Student: The target is the CRISPR-associated endoribonuclease Cas2 from Ferroacidibacillus organovorans: MAIGRSFYLICYDIRDQKRWRKCHKLLKSYGAPLQYSIFQCHLSKTTMSKLRWELSVIFAEEDSLLIAPIHDADVNRIVQWNVKNIIEKKEDRFKLF

The starting design is an 84-residue minibinder: SSSEEEVEFFLTIIRIFERHLLELFSGNEEKQRQARRQFNELRREARKNRRNFRRYIRFFIRYILALARGNFVSYEEFLRRELS

A model of the two together, with the target as the first chain:
């Protein structure tokens, strides 16, 4: 039951490369990269809260973070972009059983 | 093809943040008007499809934060200050 999941856009500007890599790795466990330092996630409020806390552990005061729910009007554009990228990059899809 | 898709992607990102900032400034018609002006300029910059948005995405993030604080400078001026 996927009640209460929303699509989120997560944008970050991290000034240290080590912290940047930690953030990127963390976000890959929750969602998919769309561009440099921009992720799309499909998460419940509870899972988003956990992610926000984990990001706060990584971030320094000089870093910037934007988290935005994606309005229904924009969801199809973002979701279709993400699906195209996933399809083009996932060769393991040939194993759909 | 990929250039047009990339521009469309950034236009969508701009729209997402525009909606949120206009909601943030609900009840303040002047700030909403200023925000709309700056988002229109952002869309024009994104459509140029030069090296701006992709290369300087970190400045876009900081710019959105500046707009949220009510600092309505143009993106071009913001970049000039950040790069000086």
């Amino acid at each position: 039951m996927a009640i209460g999941r929303s699509f989120y856009l997560i944008c970050y500007d991290i000034r240290d490369q080590k912290r940047w890599r930690k953030c990127h790795k963390l976000l890959k466990s929750y969602g998919a990269p769309l561009q440099y330092s921009i992720f799309q996630c499909h998460l419940s409020k509870t899972t988003m809260s956990k992610l926000r806390w984990e990001l706060s552990v990584i971030f320094a005061e000089e870093d910037s973070l934007l988290i935005a729910p994606i309005h229904d009007a924009d969801v199809n554009r973002i979701v279709q972009w993400n699906v195209k990228n996933i399809i083009e990059k996932k060769e393991d899809r040939f194993k759909l059983f | 093809s990929s250039s047009e898709e990339e521009v469309e992607f950034f236009l969508t990102i701009i729209r997402i943040f525009e909606r949120h900032l206009l909601e943030l400034f609900s009840g303040n018609e002047e700030k909403q008007r200023q925000a709309r002006r700056q988002f229109n300029e952002l869309r024009r910059e994104a459509r140029k499809n030069r090296r701006n948005f992709r290369r300087y995405i970190r400045f876009f993030i900081r710019y959105i934060l500046a707009l949220a604080r009510g600092n309505f400078v143009s993106y071009e001026e913001f970049l000039r200050r950040e790069l000086s």

Where do they meet?

Tutor: Every structure and binding outcome here comes from prediction, not measurement. The binder's first helix lies across the target's strand residues L9, C11, L66 and A68, reaching its helical D74, R77, I78 and W81. The binder's third helix sits by the target's Y12, D13 and L66.

Student: Changes refer to binder positions, and each step is compared with the working design, the best so far. Tell me whether F17E affects binding.

Tutor: It seems to: predicted binding weakens sharply, and no reliable pose emerges. The binder's F17 rests on the target's L9, C11, L66 and A68. Glutamate would probably bury an unpaired charge in that greasy patch. F17 stays.

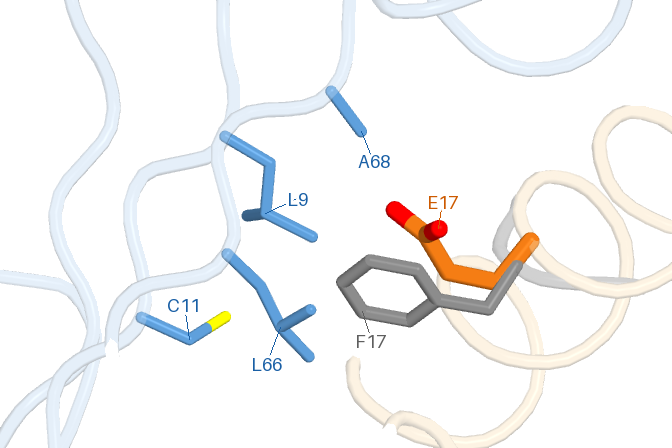
F17E overlaid on the earlier pose near target L9, C11, L66 and A68, with the old side chain gray, the new one orange and target residues blue. In every panel, a dashed line is a polar contact in that particular model; some don't hold up in repeat predictions, and the text doesn't count them.

Student: Give me a call on E5Q, F9L, R15F and I61V together: keep, cut, or indifferent?

Tutor: Keep; predicted binding improves, and this becomes the working design. Q5 trades a salt bridge with the target's K84 for hydrogen bonds to its W81 and E88. The binder's L9 retains target L34, Q35 and W81. F15 replaces a salt bridge to the target's D74 with packing on D74 and R77. The smaller V61 adds target S64 and L65, perhaps by seating closer. No single change can claim the gain.

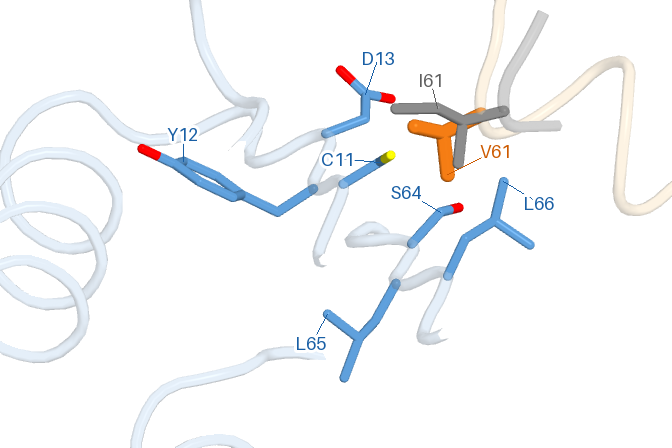
I61V with target C11, Y12, D13, S64, L65 and L66.

Student: Is the variant with Q5Y, E6L, I16T and R62Y a poorer binder?

Tutor: Yes, far poorer in prediction, with no dependable pose, so we drop it. Before the changes, Q5 and E6 make hydrogen bonds, R62 pairs with the target's D13, and I16 covers the target's L9, D74 and I78. Polar threonine may suit that largely greasy spot badly, but any of the four could be responsible.

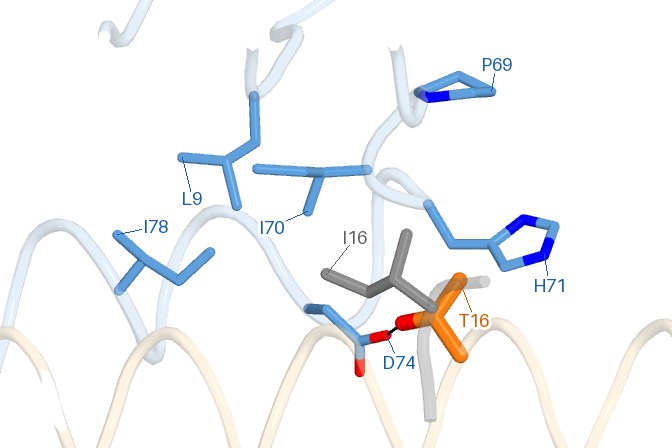
I16T with target L9, I70, D74 and I78.

Student: Do F15D and I57L affect binding?

Tutor: They don't appear to; predicted binding is about level, so neither is adopted. D15 gives up packing on the target's D74 and R77 for a salt bridge with R77. L57 settles against the target's Q35, which isoleucine only grazes. Both positions may be tolerant, or the effects may cancel.

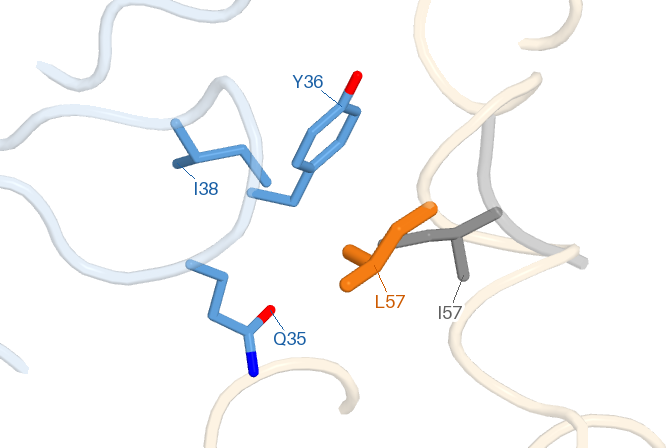
I57L with target Q35, Y36 and I38.

Student: What's your call on L9Y?

Tutor: Cut; modelled binding worsens greatly. Leucine nestles among the target's L34, Q35 and W81, whereas tyrosine leaves the first two and reaches its N85. The binder's E6 also loses its backbone hydrogen bond to target Q35. The starting phenylalanine fits here, so tyrosine's hydroxyl may be the difficulty.

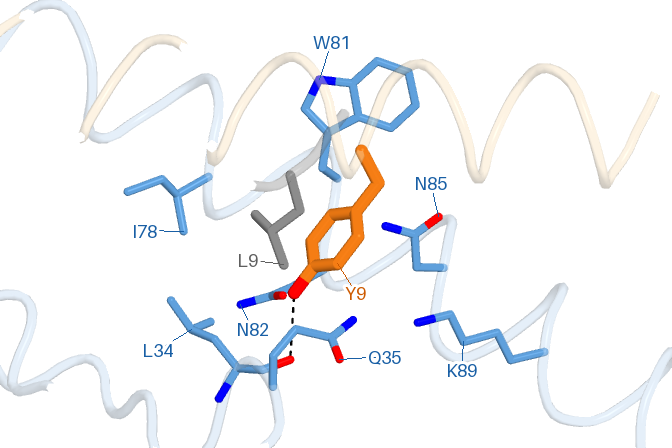
L9Y with target L34, Q35, W81 and N85.

Student: Is the L65A variant a poorer binder?

Tutor: Yes, it is predicted to be poorer, so leucine stays. The binder's L65 touches the target's L66, while alanine holds no lasting contact. Nearby V61 also loses target D13 and S64. Leucine's reach plausibly helps seat the third helix.

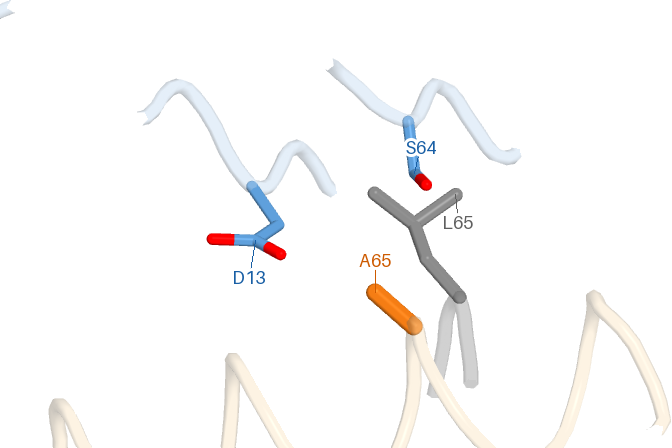
L65A with target D13 and S64, the old binder overlaid on the new pose.

Student: Tell me whether Q5R, I16V, F60L and R62Q affect binding.

Tutor: They seem to: computed binding weakens, and the set is discarded. R5 loses the hydrogen bond to the target's E88, and the shorter V16 no longer reaches its I78. Q62 exchanges the salt bridge with target D13 for hydrogen bonds to D13 and S64. Position 60 stays clear of the target. The losses may add up, but they can't be separated.

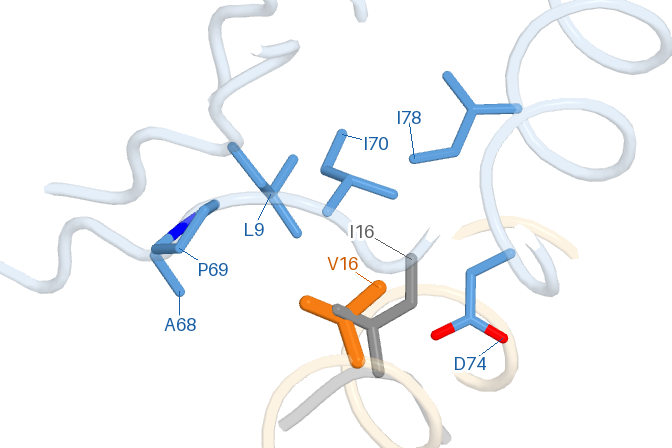
I16V with target L9, D74 and I78.

Student: Keep, cut, or indifferent on L9M?

Tutor: Indifferent; predicted binding is flat, and leucine remains. Methionine still meets the target's Q35 and W81, trading its L34 for I78. A flexible, nonpolar chain of similar size apparently fills this space equally well.

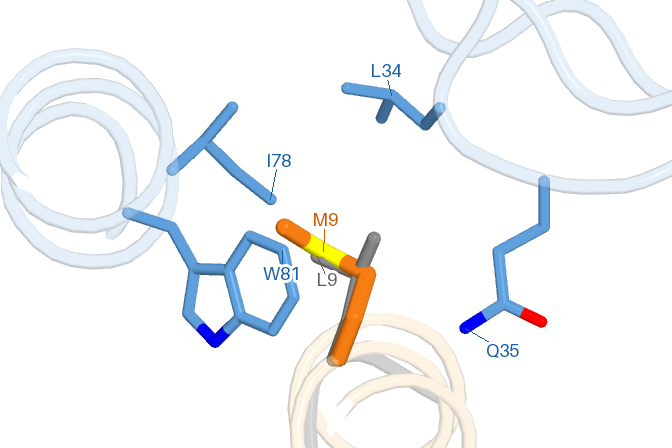
L9M with target L34, Q35, I78 and W81.

Student: Does L65F make a poorer binder?

Tutor: Yes, a much poorer one by prediction, so it goes. The ring adds the target's S64 and L65 to the L66 that leucine touches. Yet the binder's L9 loses target L34 and Q35, and E6 loses its hydrogen bond. Extra bulk here may lever the first helix out of place.

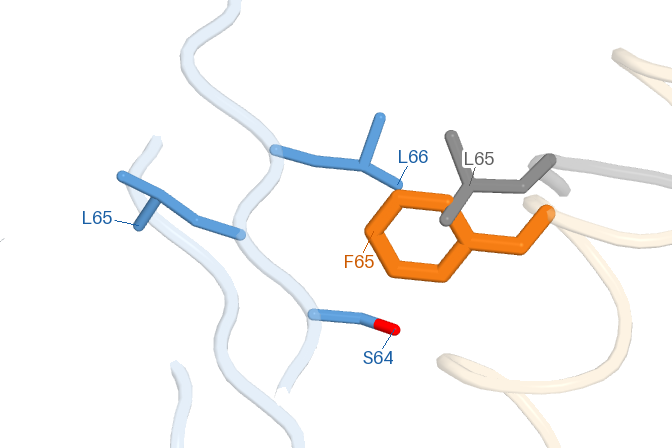
L65F with target S64, L65 and L66.

Student: Do V7K, F17W, R54Q and R62E affect binding?

Tutor: They seem to: predicted binding falls, and none carries forward. W17 extends phenylalanine's contacts to the target's L9 and I67. K7 and Q54 give up only glancing contacts. E62 hydrogen-bonds to the target's S64, but puts a negative charge beside its D13, where arginine forms a salt bridge. Repulsion is a reasonable suspect, though untested alone.

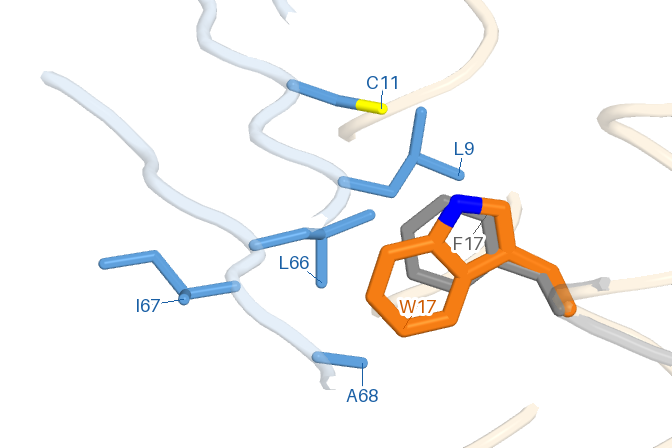
F17W with target L9, C11, L66, I67 and A68.

Student: Give me a call on L9Q, H20I, R54F and V61K.

Tutor: Cut; expected binding worsens drastically, leaving no trustworthy pose. The binder's L9 and V61 are both packed against the target, V61 among its C11, Y12 and L66, so polar or charged replacements probably fit badly. Isoleucine also cannot make H20's hydrogen bond to the backbone of target P69. R54 only brushes the target's Y36. The blame remains unassigned.

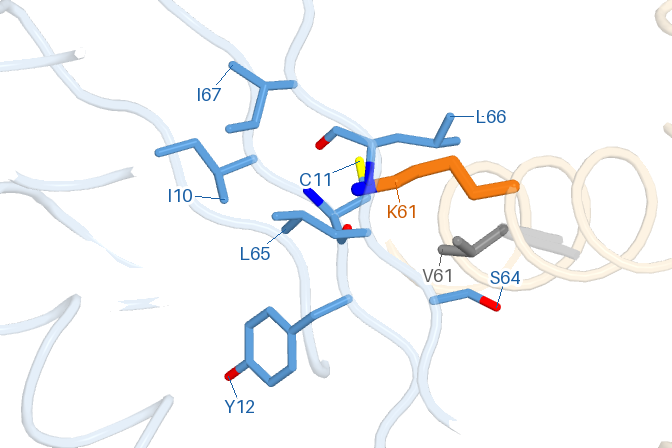
V61K overlaid on the earlier pose near target C11, Y12, S64, L65 and L66.

Student: Is the L65Y variant poorer than the working design?

Tutor: Yes, the prediction is far poorer, and it is dropped. Tyrosine goes beyond leucine's contact with the target's L66, packing on its S64 and L65 and hydrogen-bonding to the latter's backbone. Those contacts don't explain the loss. Together with phenylalanine, the result suggests that rings are too bulky here.

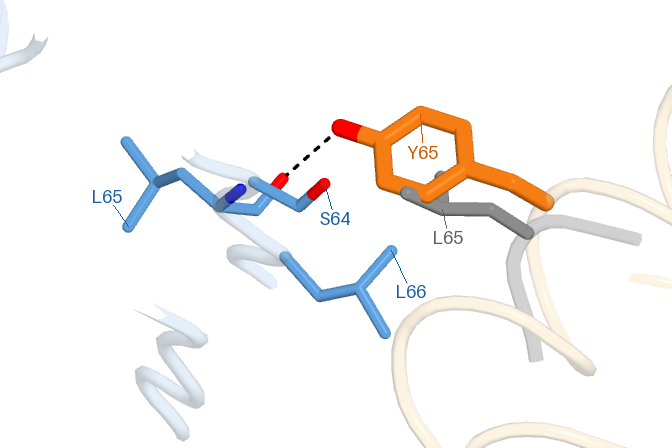
L65Y with target S64, L65 and L66.

Student: Tell me whether Q5N, F15Y, R58K and L65Q affect binding.

Tutor: They seem to: modelled binding weakens, so we leave them behind. The shorter N5 loses the target's E88, while Y15 and K58 behave like their predecessors. Q65 keeps target L66 and adds hydrogen bonds to target S64 and L65. These may not repay burying a polar group, although glutamine's effect isn't isolated.

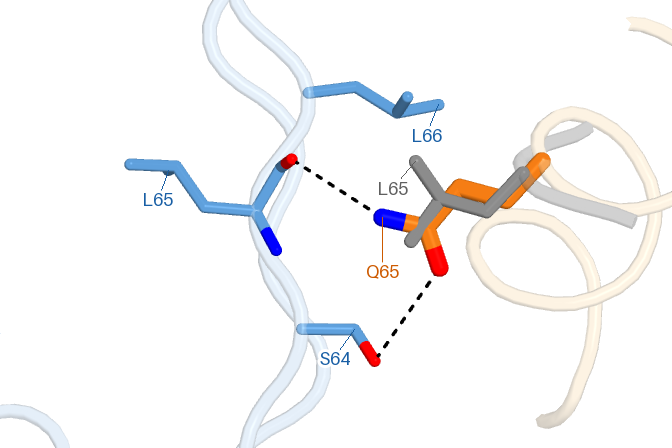
L65Q with target S64, L65 and L66.

Student: Your call on R19D with L65V?

Tutor: Cut; predicted binding worsens. R19 lies against the target's H71 and forms a salt bridge with its D74. Aspartate hydrogen-bonds to H71 but cannot pair with that acid. V65, like alanine, falls short of the target's L66. Either loss could matter.

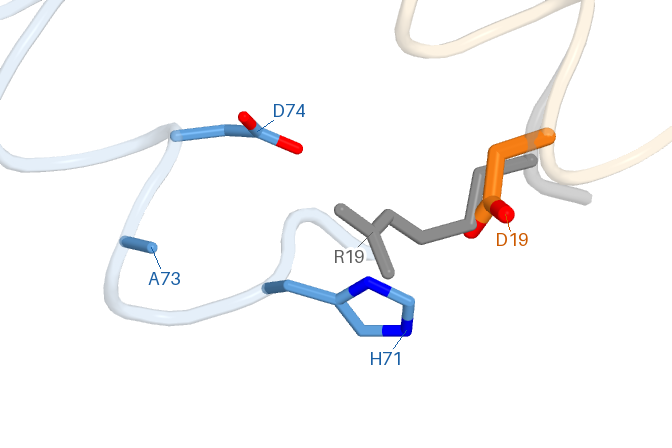
R19D with target H71, A73 and D74.

Student: Do F17L, R19M, R58H and R62F give a poorer binder?

Tutor: Yes, poorer in prediction, so the working design stands. The pose shifts: L17 keeps only the target's C11, and M19 loses its H71 and D74. H58 and F62 lean on the target's Y36, but the salt bridge from position 62 to its D13 is gone. The new packing apparently doesn't compensate for these combined losses.

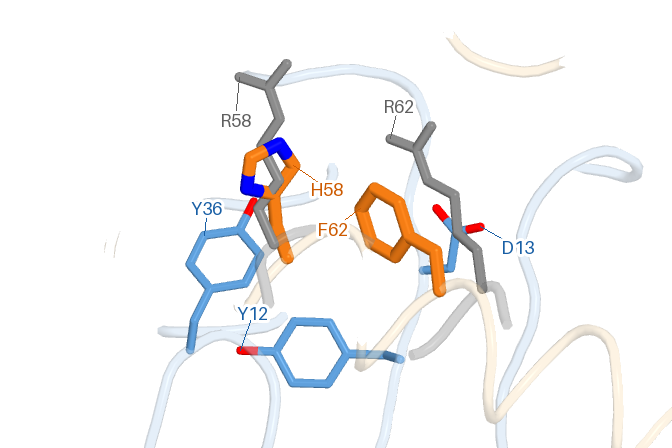
R62F and R58H with target Y12, D13 and Y36, the old binder overlaid on the new pose.

Student: Do T12V and R55G affect binding?

Tutor: They seem to: predicted binding improves, and both enter the working design. Threonine packs on the target's R77 and I78; valine holds R77, and the binder's I16 gains target I70. Position 55 has no lasting target contact either way. Replacing a hydroxyl with a methyl may suit this partly greasy surface, but neither change is tested alone.

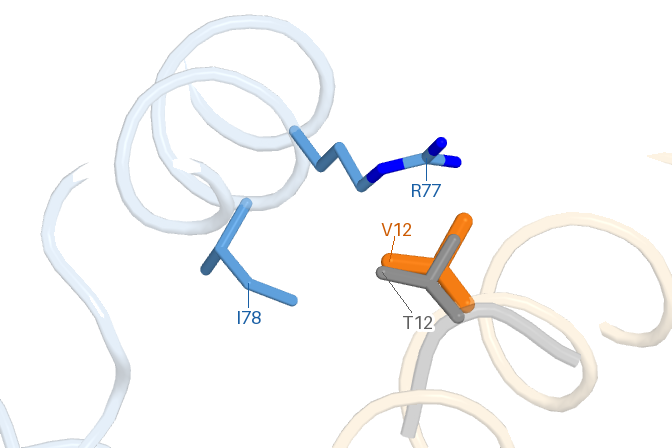
T12V with target R77 and I78.

Student: Keep, cut, or indifferent on R69K?

Tutor: Keep; computed binding improves. Lysine hydrogen-bonds to the target's S64 just as arginine does, and elsewhere the binder's E23 gains contact with target H71. The local contacts don't explain the benefit.

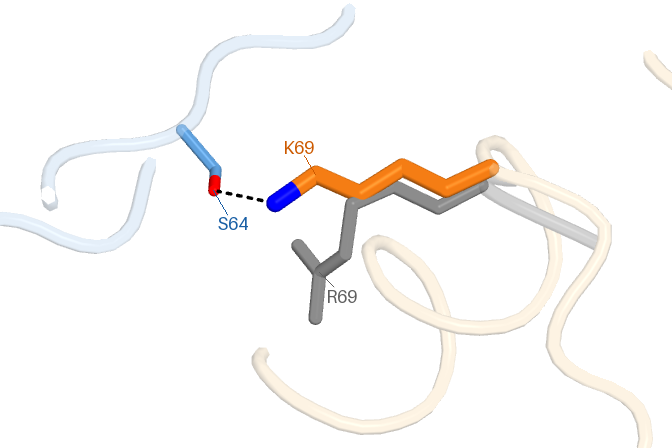
R69K with target S64.

Student: Which design comes out best overall?

Tutor: The one carrying E5Q, F9L, T12V, R15F, R55G, I61V and R69K. It has a confidently modelled interface and is predicted to bind far better than the start: SSSEQEVELFLVIIFIFERHLLELFSGNEEKQRQARRQFNELRREARKNRRNFRGYIRFFVRYILALAKGNFVSYEEFLRRELS

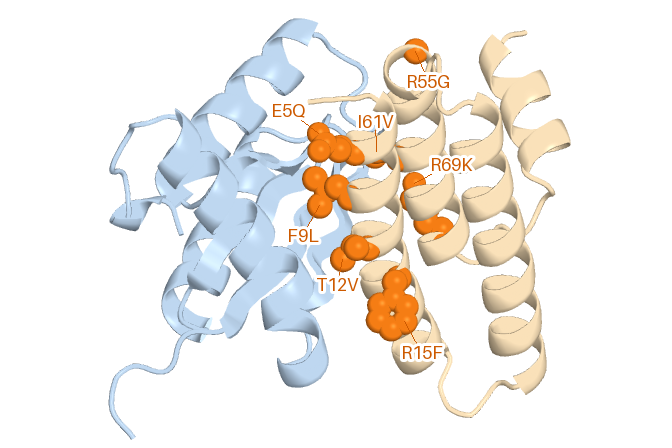
The whole final complex, with the target pale blue, the binder pale orange and side chains that differ from the start as orange spheres.

Student: So what does this target want from a binder?

Tutor: The predictions favor a nonpolar face, with the clearest evidence at three binder positions. Position 17 suits phenylalanine, over the target's L9, C11, L66 and A68. Position 9 takes leucine or methionine, beside the target's Q35 and W81. Position 65 favors leucine, which in the final model spans the target's C11 to D13 and S64 to L66. Lysine at 69, by target S64, also fares better than arginine.

Grouped changes more tentatively support isoleucine at 16, valine at 12 and 61, and arginines at 19 and 62, facing the target's D74 and D13.

Avoid glutamate at 17, tyrosine at 9, and either rings or very short side chains at 65, and be wary of placing acids beside the target's aspartates. Fit seems to matter more than added contacts, since the rings at 65 touch more of the target yet are predicted to bind far worse.